Q: What is the target?

A: The chemotaxis protein CheW from a Clostridiales bacterium. The site combines a hydrophobic patch, exposed strand backbone and several charged side chains.

Q: The target sequence is MDNVNQFIVFKVGREEYAIPILKVNEIIRLKGIEITKVPNTQKYITGIINLRGEVIPVLDMRLRFHMPQKPLDDDHRIIIVTVKDKTIGFLVDSVSEVAHIAEEDISDPPEEIYDINTKYIVGVAKHKDRIFIIIDIDLIVEDRPEPELL

The starting design, a 69-residue helical minibinder, is QEEEEEERREFRELVRQIKEAAERAKRNGDEEEVRRLRREFMEEMKNFARKFDLDPDNMQLLKALISQI

Folding the sequences together gives this model.
């Protein structure tokens, strides 16, 4: 019973990605939400949002995946997730569905796409003639080593 | 204003409770307890949706979370 695999499926560019539903806290439409830019952040952090006094950093998933940014439109969503006990938002092009994906339907990623810059890709699933790229969100935010004092 | 803050707070609490129930069921739940919890949370979701105009994305999220119990 603990092998149930519900995933939220979302689009970034032309590809569909999936993360475990248990990592998701809320899905936000951009209407009425202002993303405030913050200087000196990682390139893929597009800013912060304020949700009832909680300040949440927002990662632009296009930038994280090395894609050009897209003008915001009504299909965009921010997926609020928990990563290593931190709350962050994923800005995605759209949310497609919630899918049940059995473990036997998840394959290892092809060697051609596995490298140091894509270590967050942990699987590929085929579902209803579509392909979902399975992401480990605990690996999506790169650890920045703090400068060591000499 | 305050009504939107209340809705968001209650939504997050409901999500937290469902996730906690899914974790407990993963460790210790038997099949009868799992079915009971799913039914109870589905009713809570319906009550929440009647009280607030719940976004379809978040309704789908709640349903999926409940199925993880």
């Amino acid at each position: 019973m603990d092998n149930v695999n519900q995933f939220i499926v979302f689009k970034v560019g032309r590809e569909e990605y999936a993360i475990p539903i248990l990592k998701v806290n809320e899905i936000i439409r951009l209407k009425g939400i202002e993303i405030t830019k913050v200087p000196n952040t990682q390139k893929y952090i597009t800013g912060i949002i304020n949700l009832r006094g909680e300040v949440i950093p927002v990662l632009d998933m296009r930038l994280r995946f090395h894609m050009p940014q897209k003008p915001l439109d009504d299909d965009h969503r921010i997926i609020i997730v928990t990563v290593k006990d931190k709350t962050i938002g994923f800005l995605v092009d759209s949310v497609s569905e919630v899918a049940h994906i059995a473990e036997e339907d998840i394959s290892d990623p092809p060697e051609e796409i596995y490298d140091i810059n894509t270590k967050y890709i942990v699987g590929v699933a085929k579902h209803k003639d579509r392909i979902f790229i399975i992401i480990d969100i605990d690996l999506i935010v790169e650890d920045r080593p703090e400068p060591e004092l000499l | 204003q305050e009504e939107e803050e209340e809705e968001r707070r209650e939504f997050r609490e409901l999500v937290r409770q469902i996730k906690e129930a899914a974790e407990r069921a993963k460790r210790n739940g038997d099949e009868e307890e799992v079915r009971r919890l799913r039914r109870e949370f589905m009713e809570e979701m319906k009550n929440f949706a009647r009280k607030f105009d719940l976004d379809p994305d978040n309704m789908q999220l709640l349903k999926a979370l409940i199925s993880q119990i």

How much is known about their binding?

A: All structures and outcomes here are computed, and none has been tested experimentally.

Q: In the binder's first helix, Arg8 forms a salt bridge with target Glu26. In its third, Gln68 hydrogen-bonds to the backbone of target Val4 and Gln6 and touches Ile21 and Leu22. Would histidine in place of Arg8 and isoleucine in place of Gln68 give me a better binder?

A: No, a far worse one is predicted, with no reliable pose. Isoleucine cannot make those hydrogen bonds, though either mutation could be responsible. The start remains the working design.

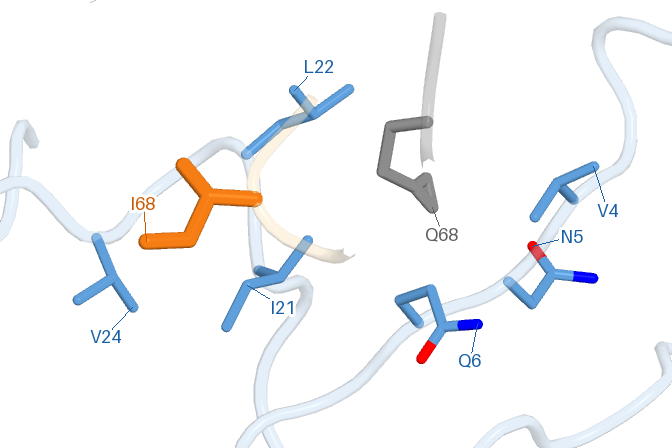
Isoleucine at 68 overlaid on the earlier pose near Gln6, Ile21 and Leu22, with old side chain gray, new orange and target residues blue. Each close-up shows one of several predicted models, with close polar atoms joined by dashes; the discussion ignores those that don't recur across predictions.

Q: Third-helix Ala64 rests against target Ile21 and Val98. How would lysine in its place fare?

A: Likely far worse. The modeled binder sits differently, and the lysine finds no lasting partner. A long, charged side chain probably cannot fit that hydrophobic spot.

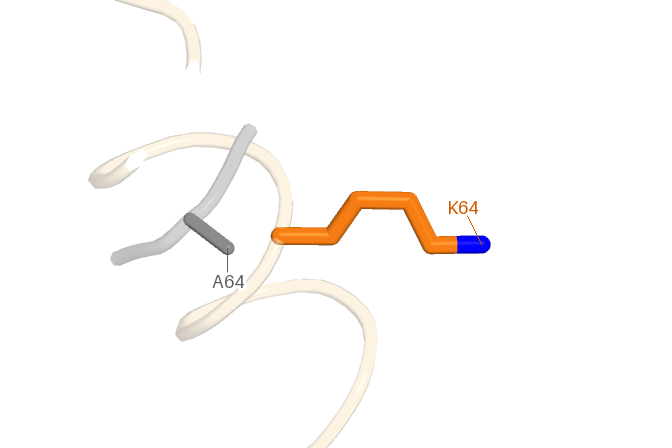
Lysine at 64, with the old binder overlaid on the new pose.

Q: First-helix Arg12 pairs with target Glu54. With histidine in place of Arg12 and valine in place of Ala64, is binding tightened or loosened?

A: Greatly loosened, by prediction, with no dependable pose. A lost salt bridge, crowding at 64 or both could explain it.

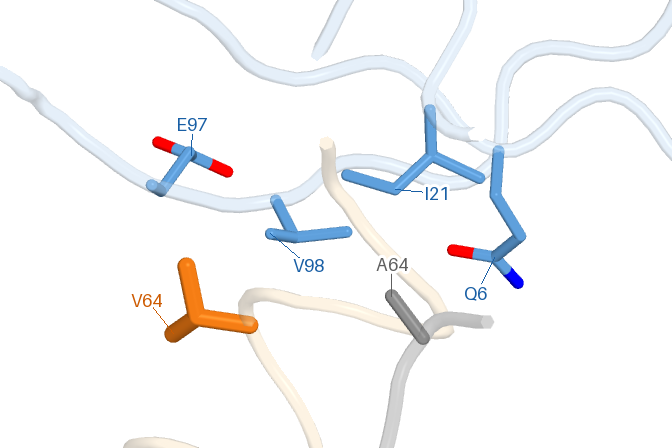
Valine at 64 overlaid on the earlier pose near target Ile21 and Val98.

Q: First-helix Arg9 lies against the like-charged target Arg52, and second-helix Arg38 grazes target Met1. Do asparagine in place of Arg9 and alanine in place of Arg38 make the binder stick better?

A: No, predicted binding worsens. Asn9 still touches target Arg52, while Ala38 has no regular partner. Binder Arg12 gains target Glu26 and binder Asp57 gains target Val95, but binder Leu61 and Gln68 lose target Glu26 and Leu22, respectively. That reshuffling may outweigh any relief from repulsion.

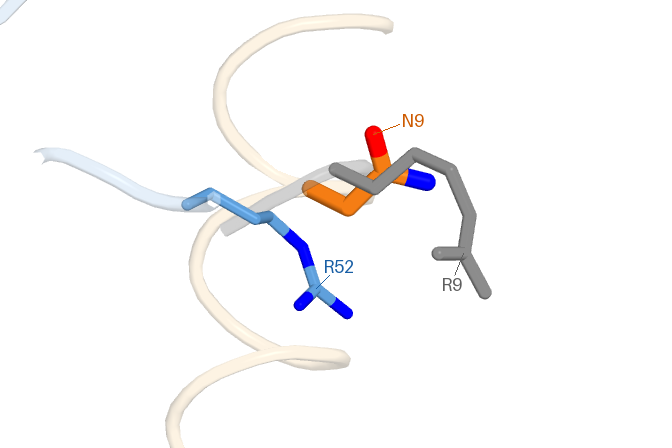
Asparagine at 9 beside target Arg52.

Q: Third-helix Ser67 hydrogen-bonds to target Gln6. Is histidine in its place neutral?

A: Yes, it is predicted to be neutral. His67 makes no lasting contact, so that bond seems dispensable. The working design is unchanged.

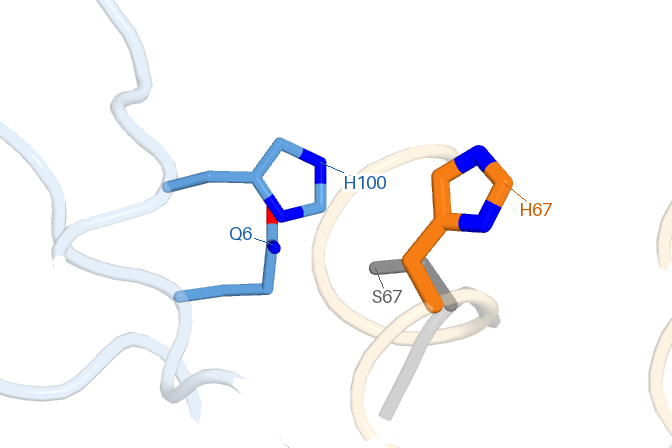
Histidine at 67 near target Gln6 and His100.

Q: Returning to Arg12, paired with target Glu54, and Ala64, on the hydrophobic patch, does glutamate in place of each improve affinity?

A: No, predicted affinity drops steeply, and no convincing pose emerges. One glutamate would face a like charge and the other a nonpolar surface, so both are suspect.

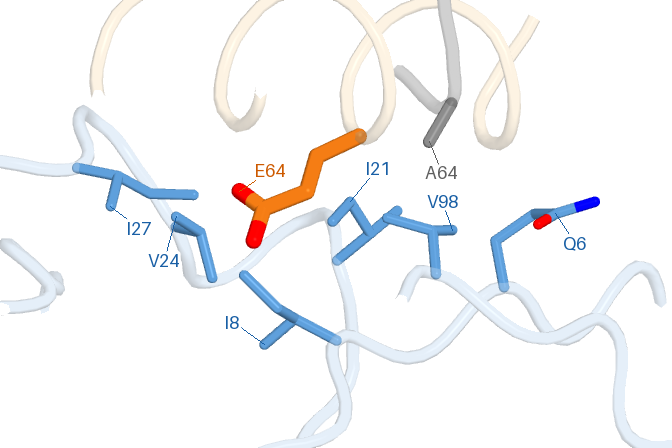
Glutamate at 64 overlaid on the earlier pose near target Ile21 and Val98.

Q: Third-helix Leu61 touches target Ile21, Val24 and Glu26, while Ser67 bonds to target Gln6. Would valine in place of Leu61 and lysine in place of Ser67 give me a better binder?

A: Yes, a better one is predicted, and it becomes the working design. Val61 keeps target Ile21 and Val24 and trades Glu26 for Ile27, while Lys67 leans on target Gln6. Valine's wholly hydrophobic partners may suit it, but neither mutation can be credited alone.

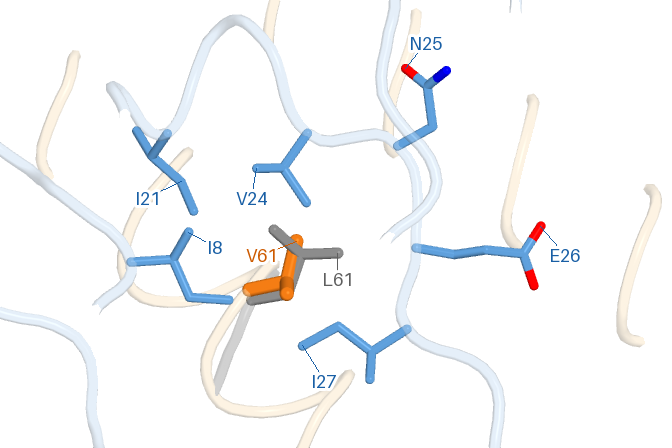
Valine at 61 among target Ile21, Val24 and Ile27.

Q: In the first helix, Val15 brushes target Val24 and Asn25, and Lys19 hydrogen-bonds to target Asn25 and the backbone of Leu22 and Val24. How would serine in place of Val15 and leucine in place of Lys19 fare?

A: Likely far worse than the working design, without a trustworthy pose. Leucine lacks the amino group for those bonds, although the serine may contribute.

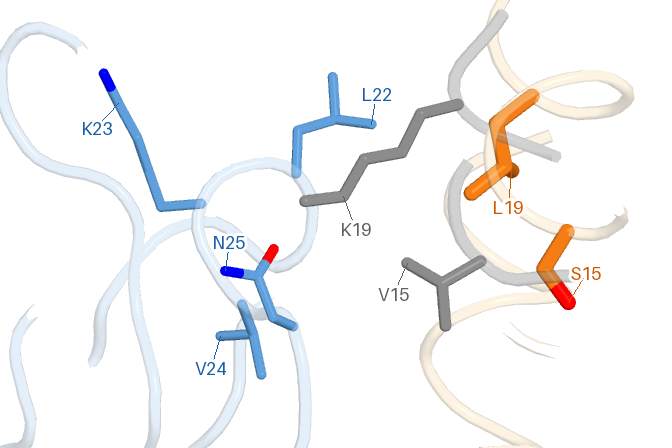
Leucine at 19 and serine at 15 overlaid on the earlier pose near target Leu22, Val24 and Asn25.

Q: Gln68 now bonds to the backbone of target Gln6 and rests on Ile21 and Leu22. Does methionine in its place tighten or loosen binding?

A: It loosens predicted binding sharply, leaving the pose uncertain. Methionine offers similar length but no amide, suggesting that the hydrogen bond matters.

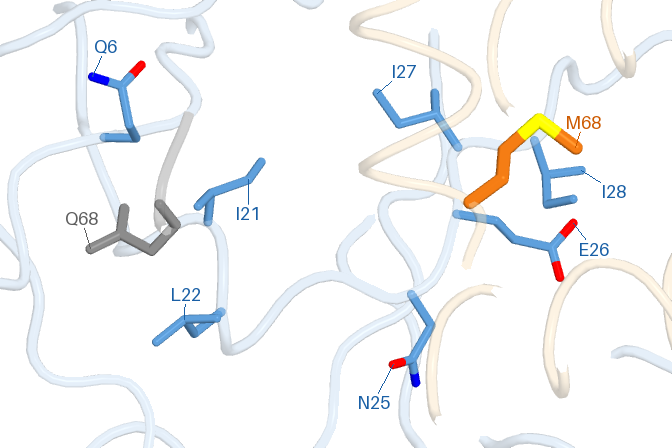
Methionine at 68 overlaid on the earlier pose near target Gln6, Ile21 and Leu22.

Q: Loop residue Asp55 pairs with target Arg29. Third-helix Asn58 touches target Glu26 and bonds to the backbone of Ile27. Do glutamate in place of Asp55 and histidine in place of Asn58 help the binder stick?

A: No, predicted binding is much worse, with no reliable pose. Glutamate keeps the charge, but both side chains grow, perhaps spoiling the geometry.

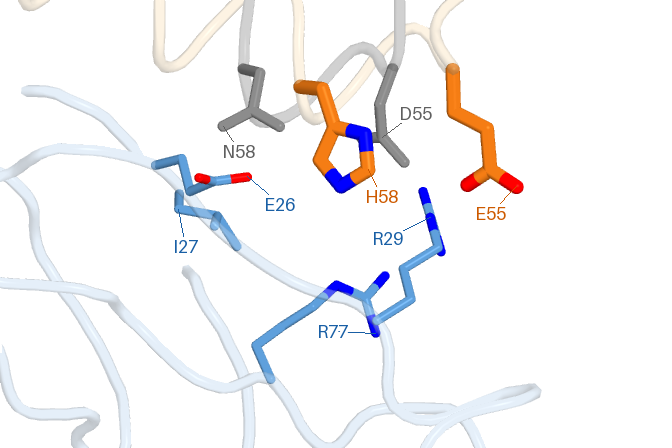
Histidine at 58 and glutamate at 55 overlaid on the earlier pose near target Ile27 and Arg29.

Q: Second-helix Met45 has no lasting target contact. Is arginine in its place neutral?

A: No, it is predicted to be detrimental. Arg45 has no partner either, so contacts don't explain it. The binder's own packing might suffer.

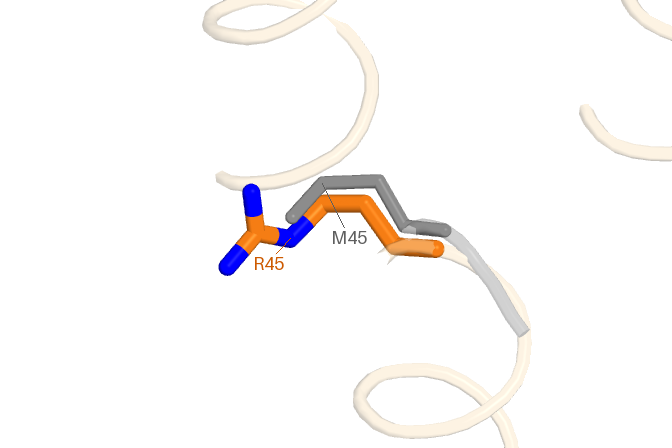
Arginine in place of binder Met45.

Q: First-helix Lys26 skims target Met1, and Asn58 bonds to the backbone of target Ile27. Do serine in place of Lys26 and glutamate in place of Asn58 improve affinity?

A: No, computed affinity falls heavily, and no pose is dependable. Glutamate cannot donate a hydrogen bond and brings negative charge near target Glu26. That makes it the likelier cause, though it isn't isolated.

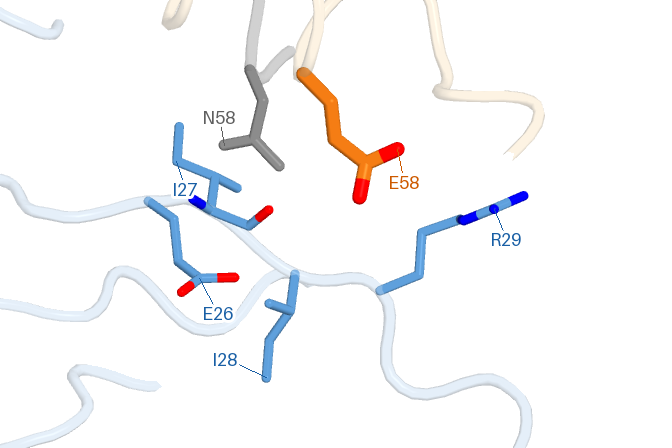
Glutamate at 58 near target Glu26, Ile27 and Arg29.

Q: Second-helix Phe48 has no lasting target contact. Would leucine in its place give me a better binder?

A: Yes, a better one is predicted, and this mutant becomes the working design. Leu48 also stays off the interface, so contacts offer no explanation. The helices may simply pack more comfortably.

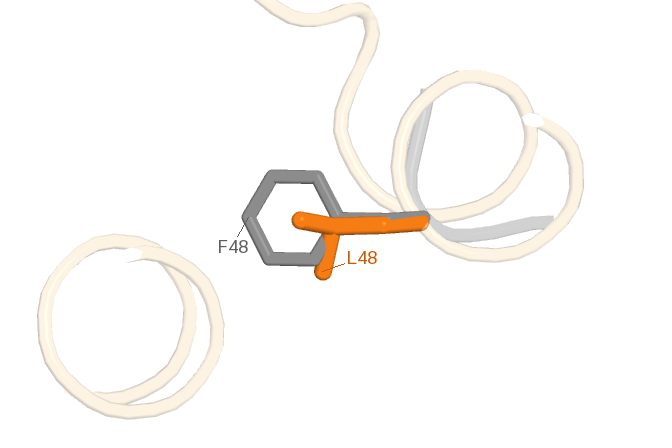
Leucine in place of binder Phe48.

Q: Arg8 now pairs with target Glu26 and Glu54 and touches Leu51 and Arg52. How would glutamine in its place fare?

A: Likely on par with the working design, which stays. Gln8 keeps only the contact with target Arg52, so those salt bridges apparently add little overall.

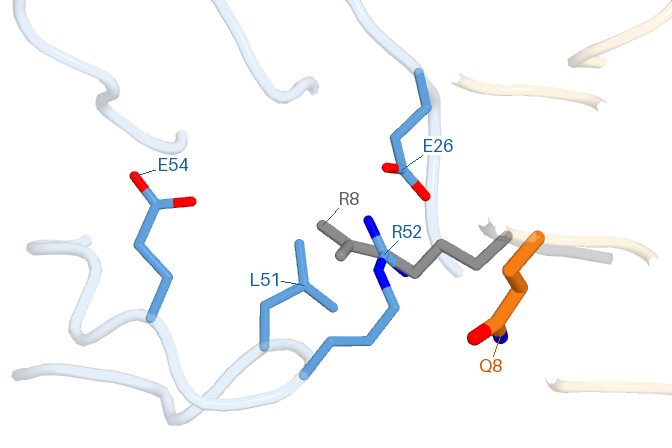
Glutamine at 8 near target Glu26, Arg52 and Glu54.

Q: Val61 sits on target Val24 and Ile27, and Ala64 on target Ile21 and Val98. With leucine in place of Val61 and glycine in place of Ala64, is binding tightened or loosened?

A: Greatly loosened, by prediction, with no settled pose. The start accommodates Leu61, which casts suspicion on glycine: it removes a packing methyl group and tends to destabilize helices.

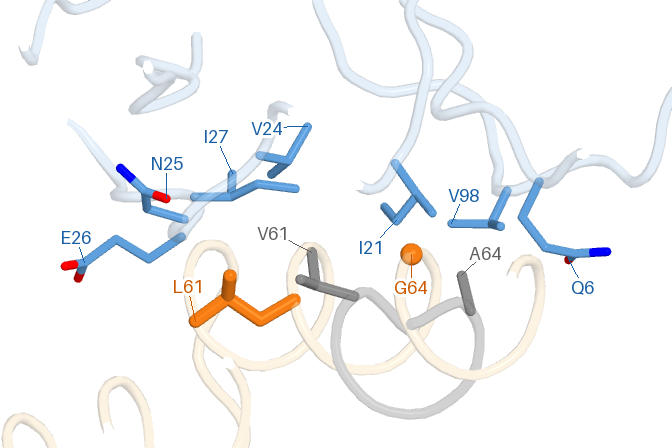
Leucine at 61 and glycine at 64 overlaid on the earlier pose near target Ile21, Val24 and Val98.

Q: Arg12 pairs with target Glu54, and Lys19 bonds to target Leu22, Val24 and Asn25. Do phenylalanine in place of Arg12 and methionine in place of Lys19 make the binder stick better?

A: No, modeled binding is far worse, with no credible pose. Neither nonpolar side chain can supply those polar interactions, and either loss could matter.

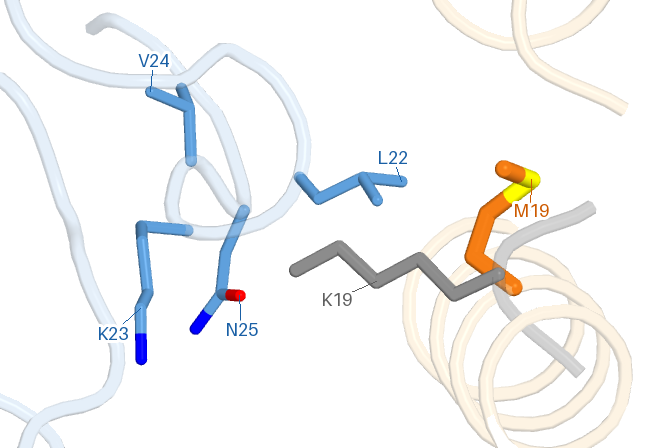
Methionine at 19 near target Leu22, Val24 and Asn25.

Q: Gln68 still bonds to the backbone of target Gln6. With Leu48 present, is methionine in place of Gln68 neutral?

A: No, it is again predicted to be highly detrimental, and the pose is unresolved. The amide seems necessary in both backgrounds.

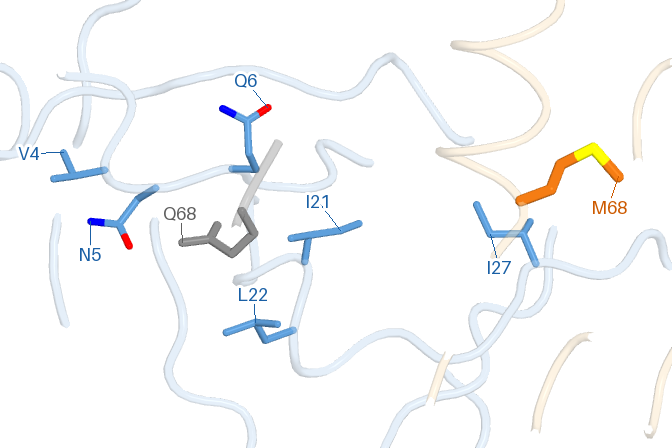
Methionine at 68 overlaid on the earlier pose near target Gln6, Ile21 and Leu22.

Q: Does histidine in place of Arg8, the partner of target Glu26 and Glu54, improve affinity on its own?

A: No, predicted affinity is steady, and the working design stays. His8 gives up the salt bridges but hydrogen-bonds to target Arg52. This tolerance points to Ile68 as the first mutant's problem, although the background differs.

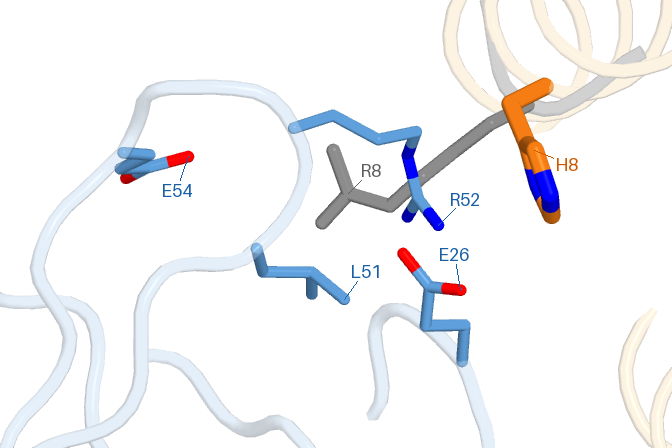
Histidine at 8 near target Glu26, Arg52 and Glu54.

Q: Third-helix Leu65 lies against target Ile21 and Leu22. Would lysine in its place give me a better binder?

A: No, a far worse one is predicted, lacking any reliable pose. Burying a charge against those hydrophobic residues is probably costly.

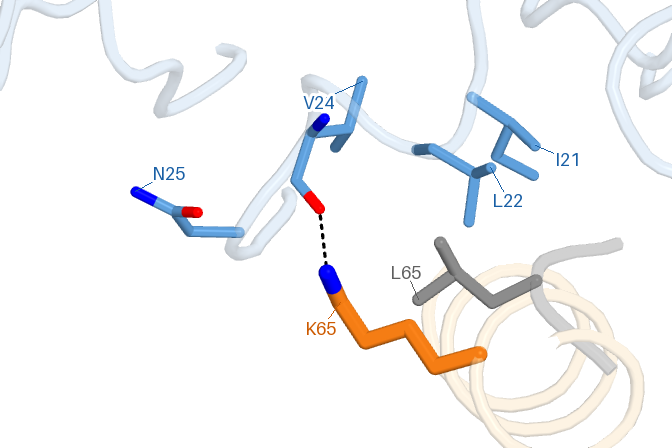
Lysine at 65 near target Ile21 and Leu22.

Q: Which design comes out best?

A: The one carrying Leu48, Val61 and Lys67, which has a confidently modeled interface and is predicted to bind better than the start. Its sequence is QEEEEEERREFRELVRQIKEAAERAKRNGDEEEVRRLRREFMEEMKNLARKFDLDPDNMQVLKALIKQI

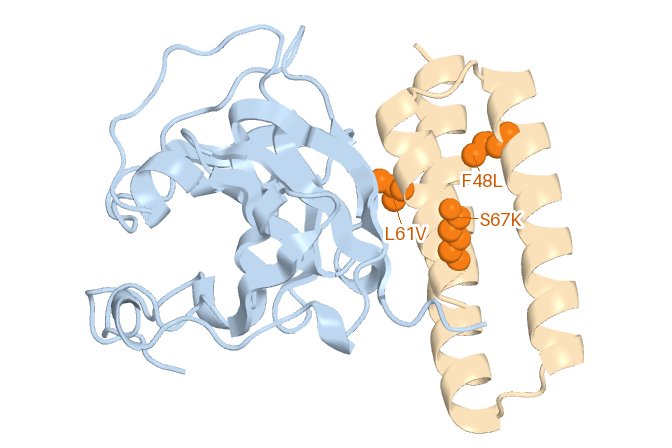
The final complex, with target pale blue, binder pale orange and side chains differing from the start as orange spheres.

Q: What does this target want from a binder?

A: The predictions favor a hydrophobic third-helix face over target Ile21, Leu22, Val24, Ile27 and Val98, with compact valine at 61, small alanine at 64 and leucine at 65. Around it they favor hydrogen bonds to the target's backbone from binder Gln68 and probably Lys19 and Asn58. Those last two, like the salt-bridging Arg12 and Asp55, change only in double mutants, so their importance is less certain.

Binder positions 8 and 67 tolerate other polar residues, and away from the interface the models prefer methionine at 45 and leucine at 48. They argue against putting charge at 64 or 65, resizing Ala64, or trading backbone-bonding side chains for nonpolar ones.